User: I'm starting from a 63-residue minibinder against Integrator complex subunit 7 from Strongyloidea, possibly just one domain of it.
Target sequence: MYVNTIVVRLADAFKDGSNPLRMTIARVLSECKSHLSLVFSGSEIFKRFLSVSHSNDPVARAMTLQALASLAPISPESKQVHHLIVESMAAENAGEFQAACHAMSAFAHLSSDFSSTIIGQLSELLLAEETTYDRKAQIVKVFAKMKATVTSMKV
Starting binder: MDEFELTEEDIEFFKKFDPSSLRSLVKVMGEIIEENGKDKFSDDDYRAAVDFLKAALKFLRKQ

This is the structural model for those sequences.
Amino acid sequence: MYVNTIVVRLADAFKDGSNPLRMTIARVLSECKSHLSLVFSGSEIFKRFLSVSHSNDPVARAMTLQALASLAPISPESKQVHHLIVESMAAENAGEFQAACHAMSAFAHLSSDFSSTIIGQLSELLLAEETTYDRKAQIVKVFAKMKATVTSMKV
Amino acid sequence: MDEFELTEEDIEFFKKFDPSSLRSLVKVMGEIIEENGKDKFSDDDYRAAVDFLKAALKFLRKQ
């Protein structure tokens, strides 16, 4: 059985499932990141997960962002996902905002164009007085994660 | 030779920032880290944030 078939079935279950099932699926996807290069049905998979992003339930929206972060290697240049992440940075719900930051880090690490695009938005949010200190701390984490940790090696 | 060196990846990353904006960001990030400390950051996140600031400051000195 191909990894692609398993991920397609997880996407279907995510679309129709409860929030506890969605959380489990997001965790499974996070553990399977190294195998996602075998996936070839990316557009079908993203469509299923993205259908939940329109839910009026912020927990469902947060789980969607968590799952998409794990799926970033499949289609790191997806403009639809980039747009969703950018919009989700305006979320009132704290869990959704946290998940948006997580997804932003994952996609920015894999997409130079996205990384360049979001630096301005993140800078504005970090410098804005109306952004809470809790959210500013999360934005700091996004910046730190976007930059790979560099270890100086002494020869 | 004995100095901490920015990688080419670090240089490419920081080039995406406007230098005056990066200076303002470093100041605010420093304040956020100092005020929130370990309450808001895991040990790994804290180290990554401090590493970011050190690298950003080194980049800015070379401007």
């Amino acid at each position: 059985m191909y990894v692609n078939t398993i991920v397609v079935r997880l996407a279907d279950a995510f679309k129709d499932g409860s929030n506890p099932l969605r959380m489990t699926i997001a965790r499974v996807l996070s553990e399977c990141k190294s195998h996602l290069s075998l996936v070839f049905s990316g557009s079908e998979i993203f469509k299923r997960f993205l259908s939940v992003s329109h839910s009026n339930d912020p927990v469902a929206r947060a789980m969607t962002l968590q799952a998409l972060a794990s799926l970033a290697p499949i289609s790191p240049e997806s403009k639809q996902v980039h747009h969703l992440i950018v919009e989700s940075m305006a979320a009132e719900n704290a869990g959704e905002f946290q998940a948006a930051c997580h997804a932003m880090s994952a996609f920015a690490h894999l997409s130079s164009d996205f990384s360049s695009t979001i630096i301005g938005q993140l800078s504005e949010l970090l410098l804005a007085e109306e952004t809470t200190y809790d959210r500013k701390a999360q934005i700091v984490k996004v910046f730190a994660k976007m930059k790979a940790t560099v270890t100086s090696m002494k020869v | 030779m004995d100095e901490f060196e920015l990688t080419e990846e670090d240089i490419e990353f920081f080039k995406k920032f406007d230098p005056s904006s990066l200076r303002s960001l470093v100041k605010v990030m420093g304040e956020i880290i100092e005020e929130n400390g370990k309450d808001k950051f895991s040990d790994d996140d804290y180290r990554a944030a401090v590493d970011f600031l050190k690298a950003a400051l080194k980049f800015l000195r070379k401007q």
How does it sit?

Advisor: First, a caution: nothing here was measured in a laboratory, and the structures and binding effects alike are computed predictions. In the model, the binder's three helices cover a helical stretch of the target where hydrophobic residues mingle with lysines. Binder L25, V28, M29 and I32 lie against target L126, L127, A137 and V140, among others. Binder F17 and F52 meet target F143, and F41 covers A137, V140 and K141. Around them, binder D10 forms a salt bridge with target K147, and binder K40 forms one with D134.

User: The first candidate is K16M + F52L + A55L. K16 hydrogen-bonds to target S115 and packs against S116 and I119; F52 covers F143, A144 and K147; A55 touches K147. What happens?

Advisor: It is predicted to be neutral, so the incumbent stays. M16 keeps contact with S115, S116 and I119 but loses the hydrogen bond, L52 touches the same residues as F52, and L55 only grazes K147. Probably the binding changes little because the contacts change little.

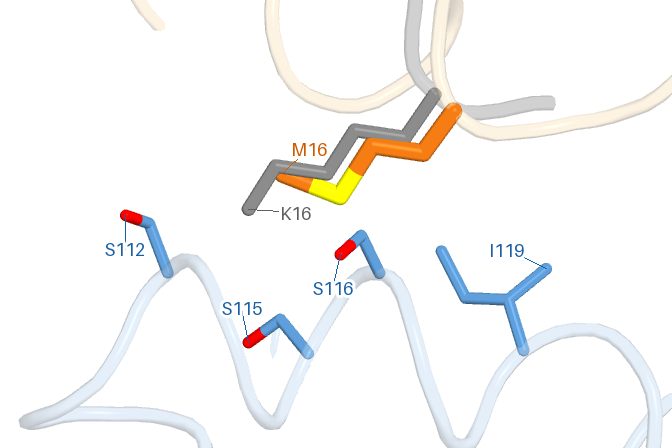
Close-up of K16M, with the old side chain gray, the new one orange and target residues S112, S115, S116 and I119 blue. In every panel, a dashed line is a polar contact in that particular model; the discussion ignores those that don't recur across predictions.

User: Next, D10S + L25Y + K40D. That touches both salt bridges, and L25 packs against target S123, L126 and L127. K40's backbone also hydrogen-bonds to K141.

Advisor: Predicted affinity is far lower, and the incumbent is kept. The model can't place this binder with confidence, so no new contacts can be read. One likely factor is charge: D40 would put a negative side chain near target D134, where a positive one had been.

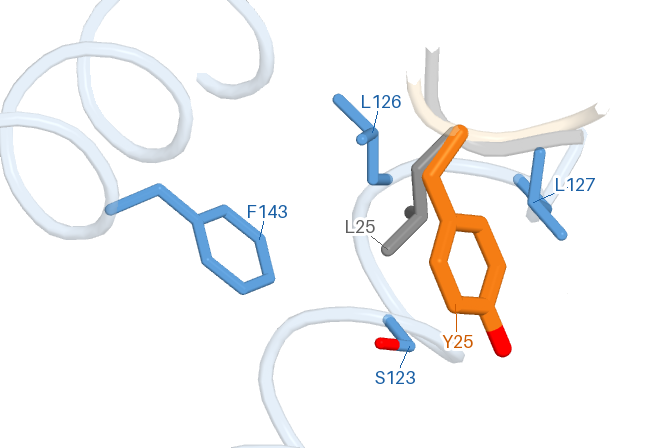
Close-up of L25Y with target residues S123, L126, L127 and F143.

User: What about F4Q + F52Q? F4 has no steady contact, while F52 packs on target F143, A144 and K147.

Advisor: The pair is expected to reduce affinity sharply, so neither swap is carried forward. Again the predicted placement is unreliable. Glutamine is polar and lacks an aromatic ring, which probably makes it a poor stand-in for F52 beside F143.

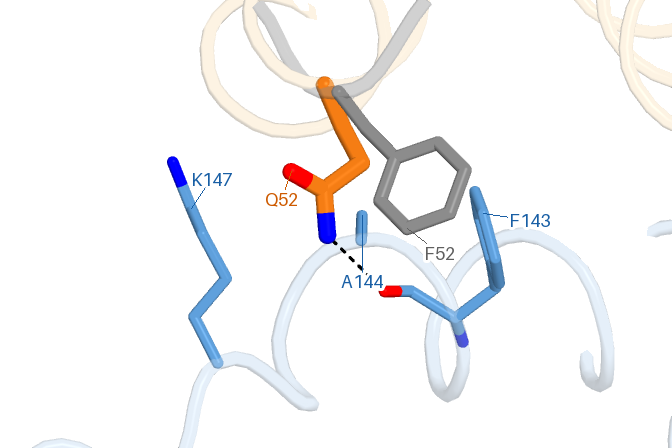
Close-up of F52Q with target residues F143, A144 and K147.

User: Then F17V + L25M + A48K. F17 packs on target I119 and F143, L25 on S123, L126 and L127, and A48 only brushes A144.

Advisor: This one is predicted to be strongly deleterious; the incumbent holds. No dependable pose emerges. Valine is smaller than phenylalanine and may leave I119 and F143 less covered, but the three swaps can't be separated.

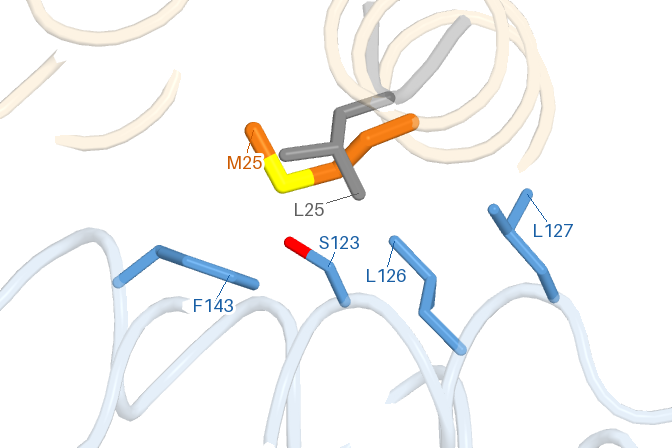
Close-up of L25M with target residues S123, L126, L127 and F143.

User: Consider S24W + I32M. S24 touches target L127, and I32 packs among Y133, K136, A137 and V140.

Advisor: The modelled interaction gets much weaker, and the incumbent remains. The binder's position becomes uncertain. Tryptophan is far larger than serine and may not fit beside L127; what I32M contributes is unclear.

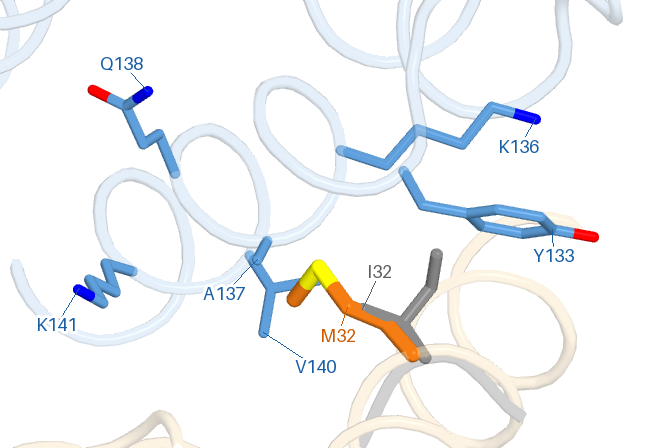
Close-up of I32M, laid onto the earlier design's pose, with target residues Y133, K136, A137, Q138, V140 and K141.

User: Now D10L + F14W. Both old residues meet target K147, D10 through a salt bridge and F14 by packing.

Advisor: It is predicted to impair binding severely, so both swaps are dropped. There is no trustworthy pose to inspect. Leucine has no charge with which to pair with K147, a plausible part of the loss.

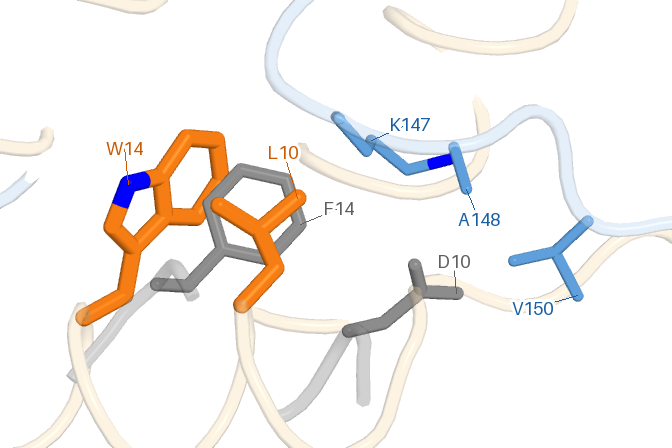
Close-up of D10L and F14W, laid onto the earlier design's pose, with target residues K147, A148 and V150.

User: How about L25E + I32V + A55S? L25 sits on target S123, L126 and L127, I32 on Y133, K136, A137 and V140, and A55 on K147.

Advisor: Predicted affinity falls a long way, leaving the incumbent in place. The model gives no clear docking. Glutamate's charge is probably unwelcome beside two leucines, though the other swaps may matter too.

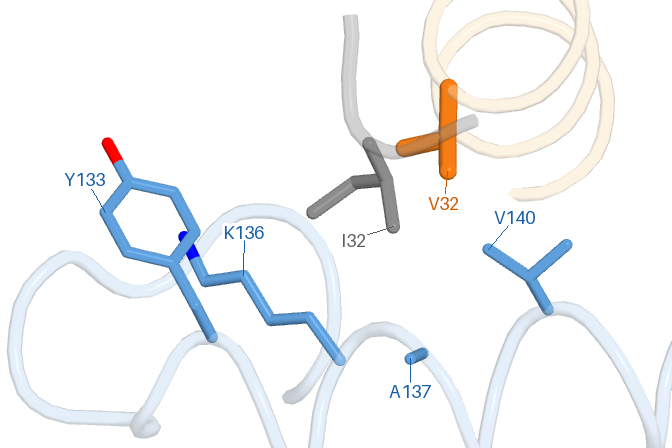
Close-up of I32V, laid onto the earlier design's pose, with target residues Y133, K136, A137 and V140.

User: Next comes F17N + D45S + A55T. F17 packs on target I119 and F143, D45 on K141, and A55 on K147.

Advisor: The candidate is expected to bind far less tightly, and the incumbent stands. Its contacts can't be resolved. Asparagine is small and polar, so it likely covers I119 and F143 poorly.

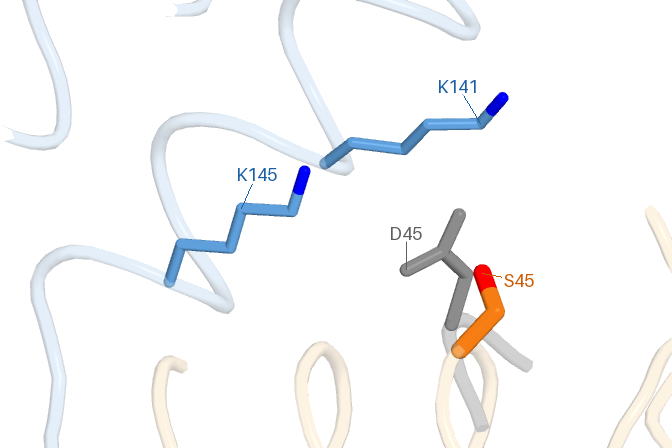
Close-up of D45S, laid onto the earlier design's pose, with target residues K141 and K145.

User: F17W + K40E keeps an aromatic against target I119 and F143, but reverses the charge that pairs with D134.

Advisor: It is predicted to be highly deleterious, so the incumbent is unchanged. Confidence in the pose is lost here as well. E40 would probably repel D134, since both are negative; whether W17 also hurts can't be told.

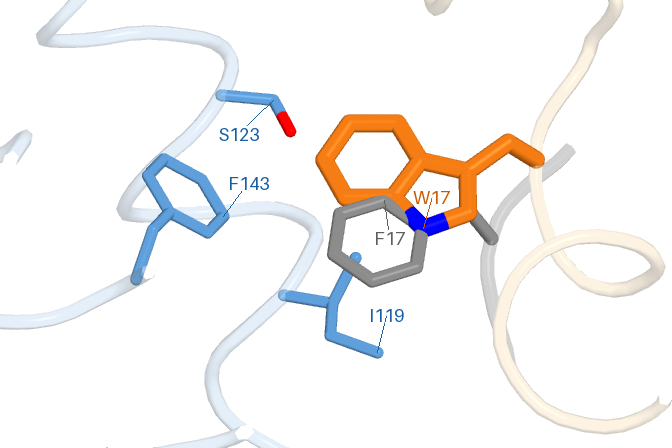
Close-up of F17W with target residues I119, S123 and F143.

User: And E9G + N36R + K40Y? E9 has no steady contact, N36 just brushes target Y133, and K40 has its D134 salt bridge and its backbone hydrogen bond to K141.

Advisor: Predicted affinity is much higher, and all three swaps enter the incumbent. Y40 gives up K40's listed bonds and packs on target A137; R36 now packs on Y133, and G9 lies at the edge of V150 and V155. D10 gains a hydrogen bond to T151 and M29 reaches F143, while I33 loses V140. Tyrosine's ring may suit the hydrophobic surface at A137, but no single swap can claim the gain.

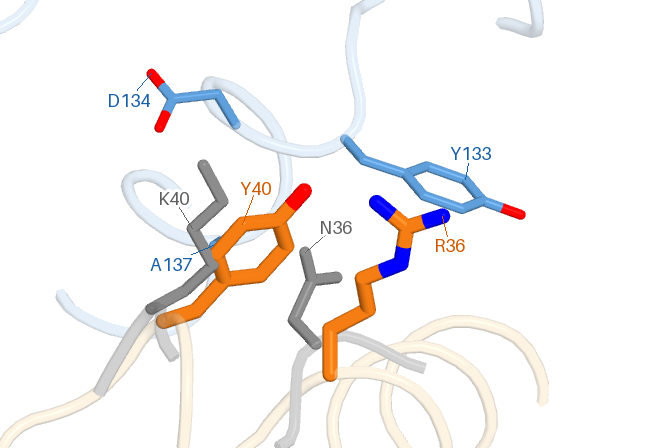
Close-up of K40Y and N36R with target residues Y133, D134 and A137.

User: On that incumbent, try L25F + M29L + Y40R. L25 packs on target S123, L126 and L127, M29 on L126, V140 and F143, and Y40 on A137.

Advisor: This is expected to reduce affinity drastically, and none of it is kept. The pose is no longer reliable. F25 is bulkier than leucine and may crowd its neighbors, though losing Y40's ring could count as well.

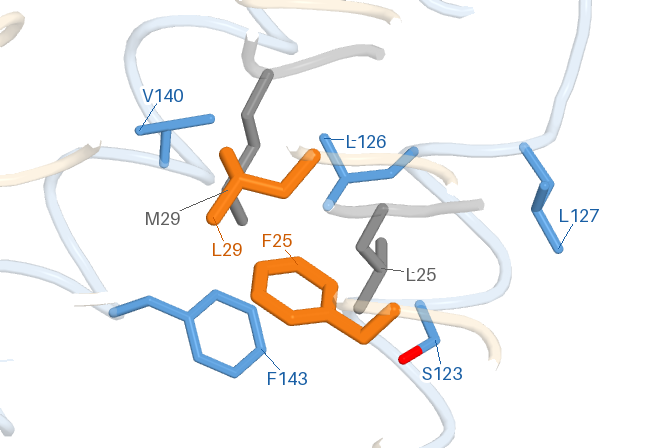
Close-up of L25F and M29L with target residues S123, L126, L127, V140 and F143.

User: What do F4Y + A48L do? F4 still lacks a steady contact, and A48 merely brushes target A144.

Advisor: The pair is predicted to improve binding, a plain gain, and both swaps join the incumbent. Y4 hydrogen-bonds to target K147, and L48 packs on A148. The added hydroxyl and the larger hydrophobic side chain plausibly both help, but they were not tested apart.

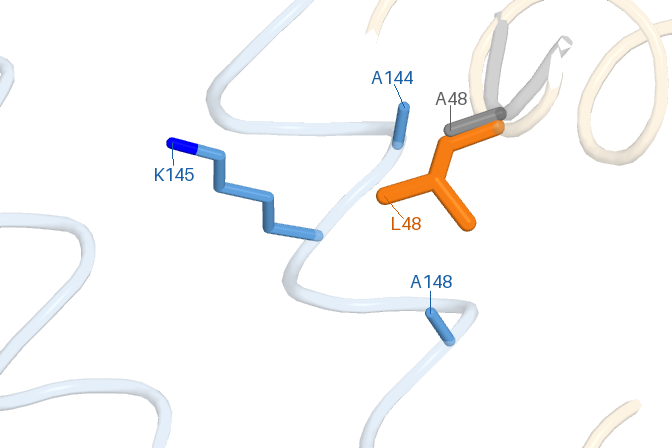
Close-up of A48L with target residues A144, K145 and A148.

User: Now three tryptophans: D10W + F41W + F52W. D10 bonds to target K147 and T151, F41 packs on A137, V140 and K141, and F52 on F143, A144 and K147.

Advisor: The modelled interaction becomes far weaker; the incumbent stays. W10 packs on K147 without the salt bridge, W41 loses A137, and W52 loses K147 but hydrogen-bonds to F143's backbone. Y4's bond to K147 disappears too, as does F14's packing there. D45 gains a salt bridge with K145 and E35 touches Y133, yet these evidently don't compensate. The lost charge pairing at K147 is a likely contributor.

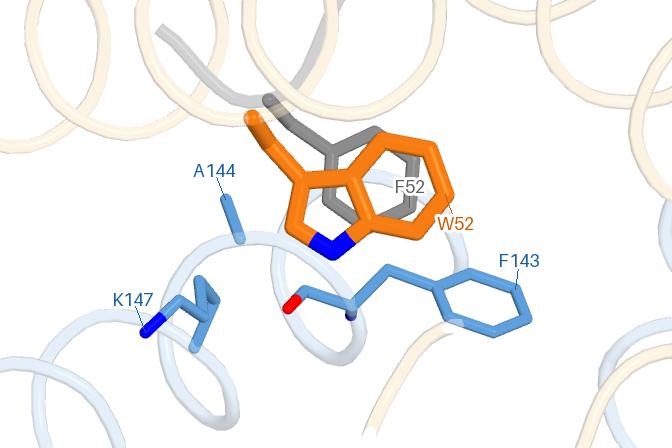
Close-up of F52W with target residues F143, A144 and K147.

User: G9W + L25Q is next. G9 is at the fringe of target V150 and M153, and L25 packs on S123, L126 and L127.

Advisor: Predicted affinity is lower, though the drop is less severe than most, and the incumbent is retained. W9 packs on M146, K147 and V150. Q25 keeps all of L25's contacts and adds a hydrogen bond to S123, while D10 loses T151. A polar amide against L126 and L127 is probably a poor trade for leucine.

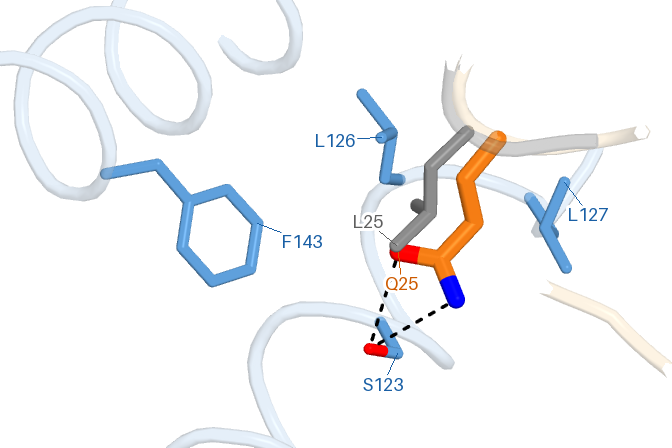
Close-up of L25Q with target residues S123, L126, L127 and F143.

User: Does F17I + E35M + F41L fare differently? F17 packs on target I119 and F143, E35 brushes Y133, and F41 covers A137, V140 and K141.

Advisor: It is predicted to be strongly deleterious, so the incumbent holds its place. I17 keeps I119 but loses F143, and L41 keeps only K141; M35 does pack on Y133. The smaller side chains likely cover less surface than the two phenylalanines did.

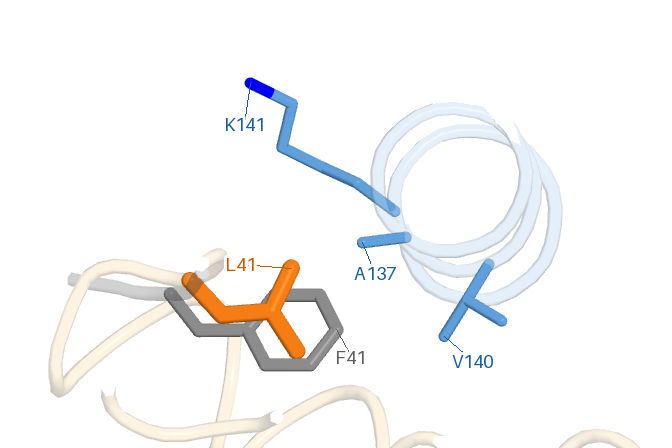
Close-up of F41L with target residues A137, V140 and K141.

User: And G9L + F41T, with G9 near target V150 and M153 and F41 on A137, V140 and K141?

Advisor: Binding is predicted to be badly impaired, and the incumbent is unaltered. L9 packs on T151 and M153, but T41 makes no steady contact, and Y40 loses A137. Threonine is probably too small and polar to replace F41's ring.

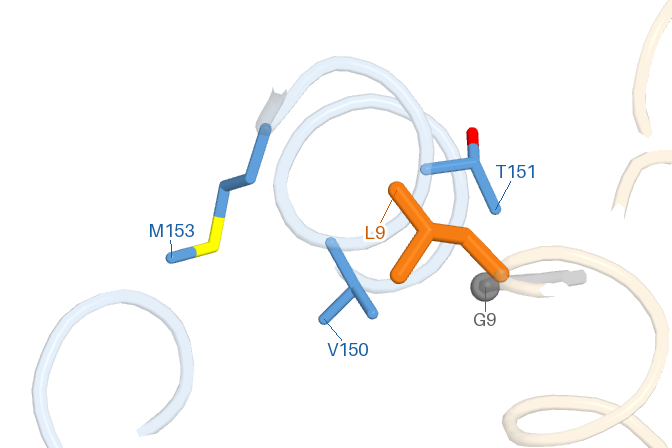
Close-up of G9L with target residues V150, T151 and M153.

User: Take Y4F + D10L + A49Q. Y4 hydrogen-bonds to target K147, D10 bonds to K147 and T151, and A49 grazes V140 and A144.

Advisor: Affinity is expected to fall steeply, and the incumbent survives. No confident placement remains. F4 lacks the hydroxyl and L10 the charge, so both polar links to K147 would be gone, a reasonable partial explanation.

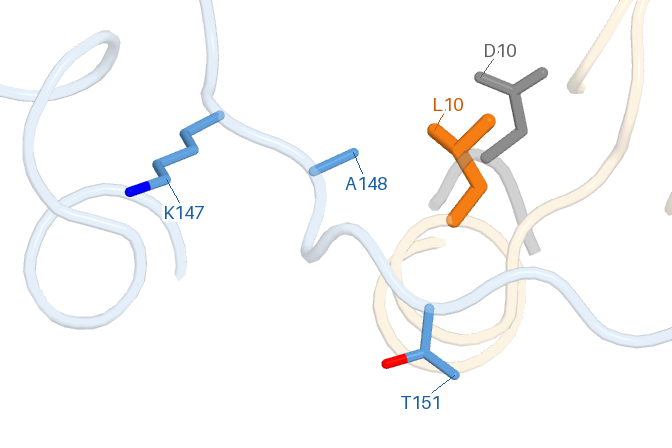
Close-up of D10L with target residues K147, A148 and T151.

User: Then T7N + G9V + D10W. T7 packs on target T151 and bonds to its backbone, G9 skirts V150 and M153, and D10 bonds to K147 and T151.

Advisor: Predicted affinity is far lower, so the incumbent stands. W10 packs on T151 and M153 and bonds to S152's backbone, but the salt bridge to K147 is gone. N7 hardly meets S152, V9 has no steady contact, and Y4 loses K147. Tryptophan's new contacts probably don't repay the lost charge pairing.

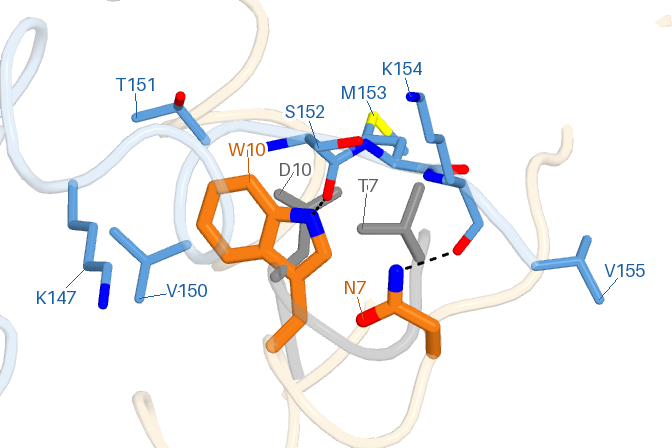
Close-up of D10W and T7N with target residues K147, V150, T151, S152, M153, K154 and V155.

User: So which design is the overall best?

Advisor: The one carrying E9G + N36R + K40Y and F4Y + A48L, with predicted affinity far higher than the start's.
Final binder: MDEYELTEGDIEFFKKFDPSSLRSLVKVMGEIIEERGKDYFSDDDYRLAVDFLKAALKFLRKQ

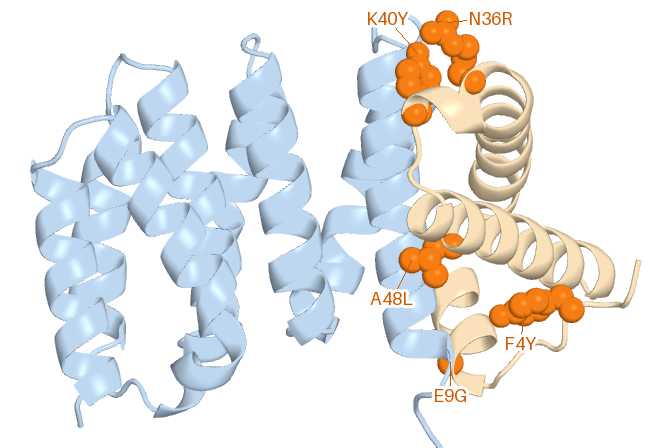
The whole final complex, with the target pale blue, the binder pale orange and the side chains that differ from the start shown as orange spheres.

User: What does this target want from a binder?

Advisor: The predictions favor a hydrophobic core with well-placed polar contacts at K147. Binder L25 faces target L126 and L127, and every replacement tried, whether polar, charged, aromatic or methionine, came in a losing candidate. F17 and F41 look best left as phenylalanine, since smaller, polar and tryptophan versions all appeared in losing sets. F52 is more forgiving: leucine was part of a neutral candidate, while glutamine and tryptophan were in losing ones.

At target K147, keep an acid at position 10 and a tyrosine at 4; every candidate that removed D10 fared far worse. At 40, favor tyrosine over the acids, which would face target D134. Leucine at 48 and arginine at 36 belong to winning sets, as does glycine at 9, where larger residues only appeared in losing ones. Because swaps always came together, these are leanings about positions, not proof for any single residue.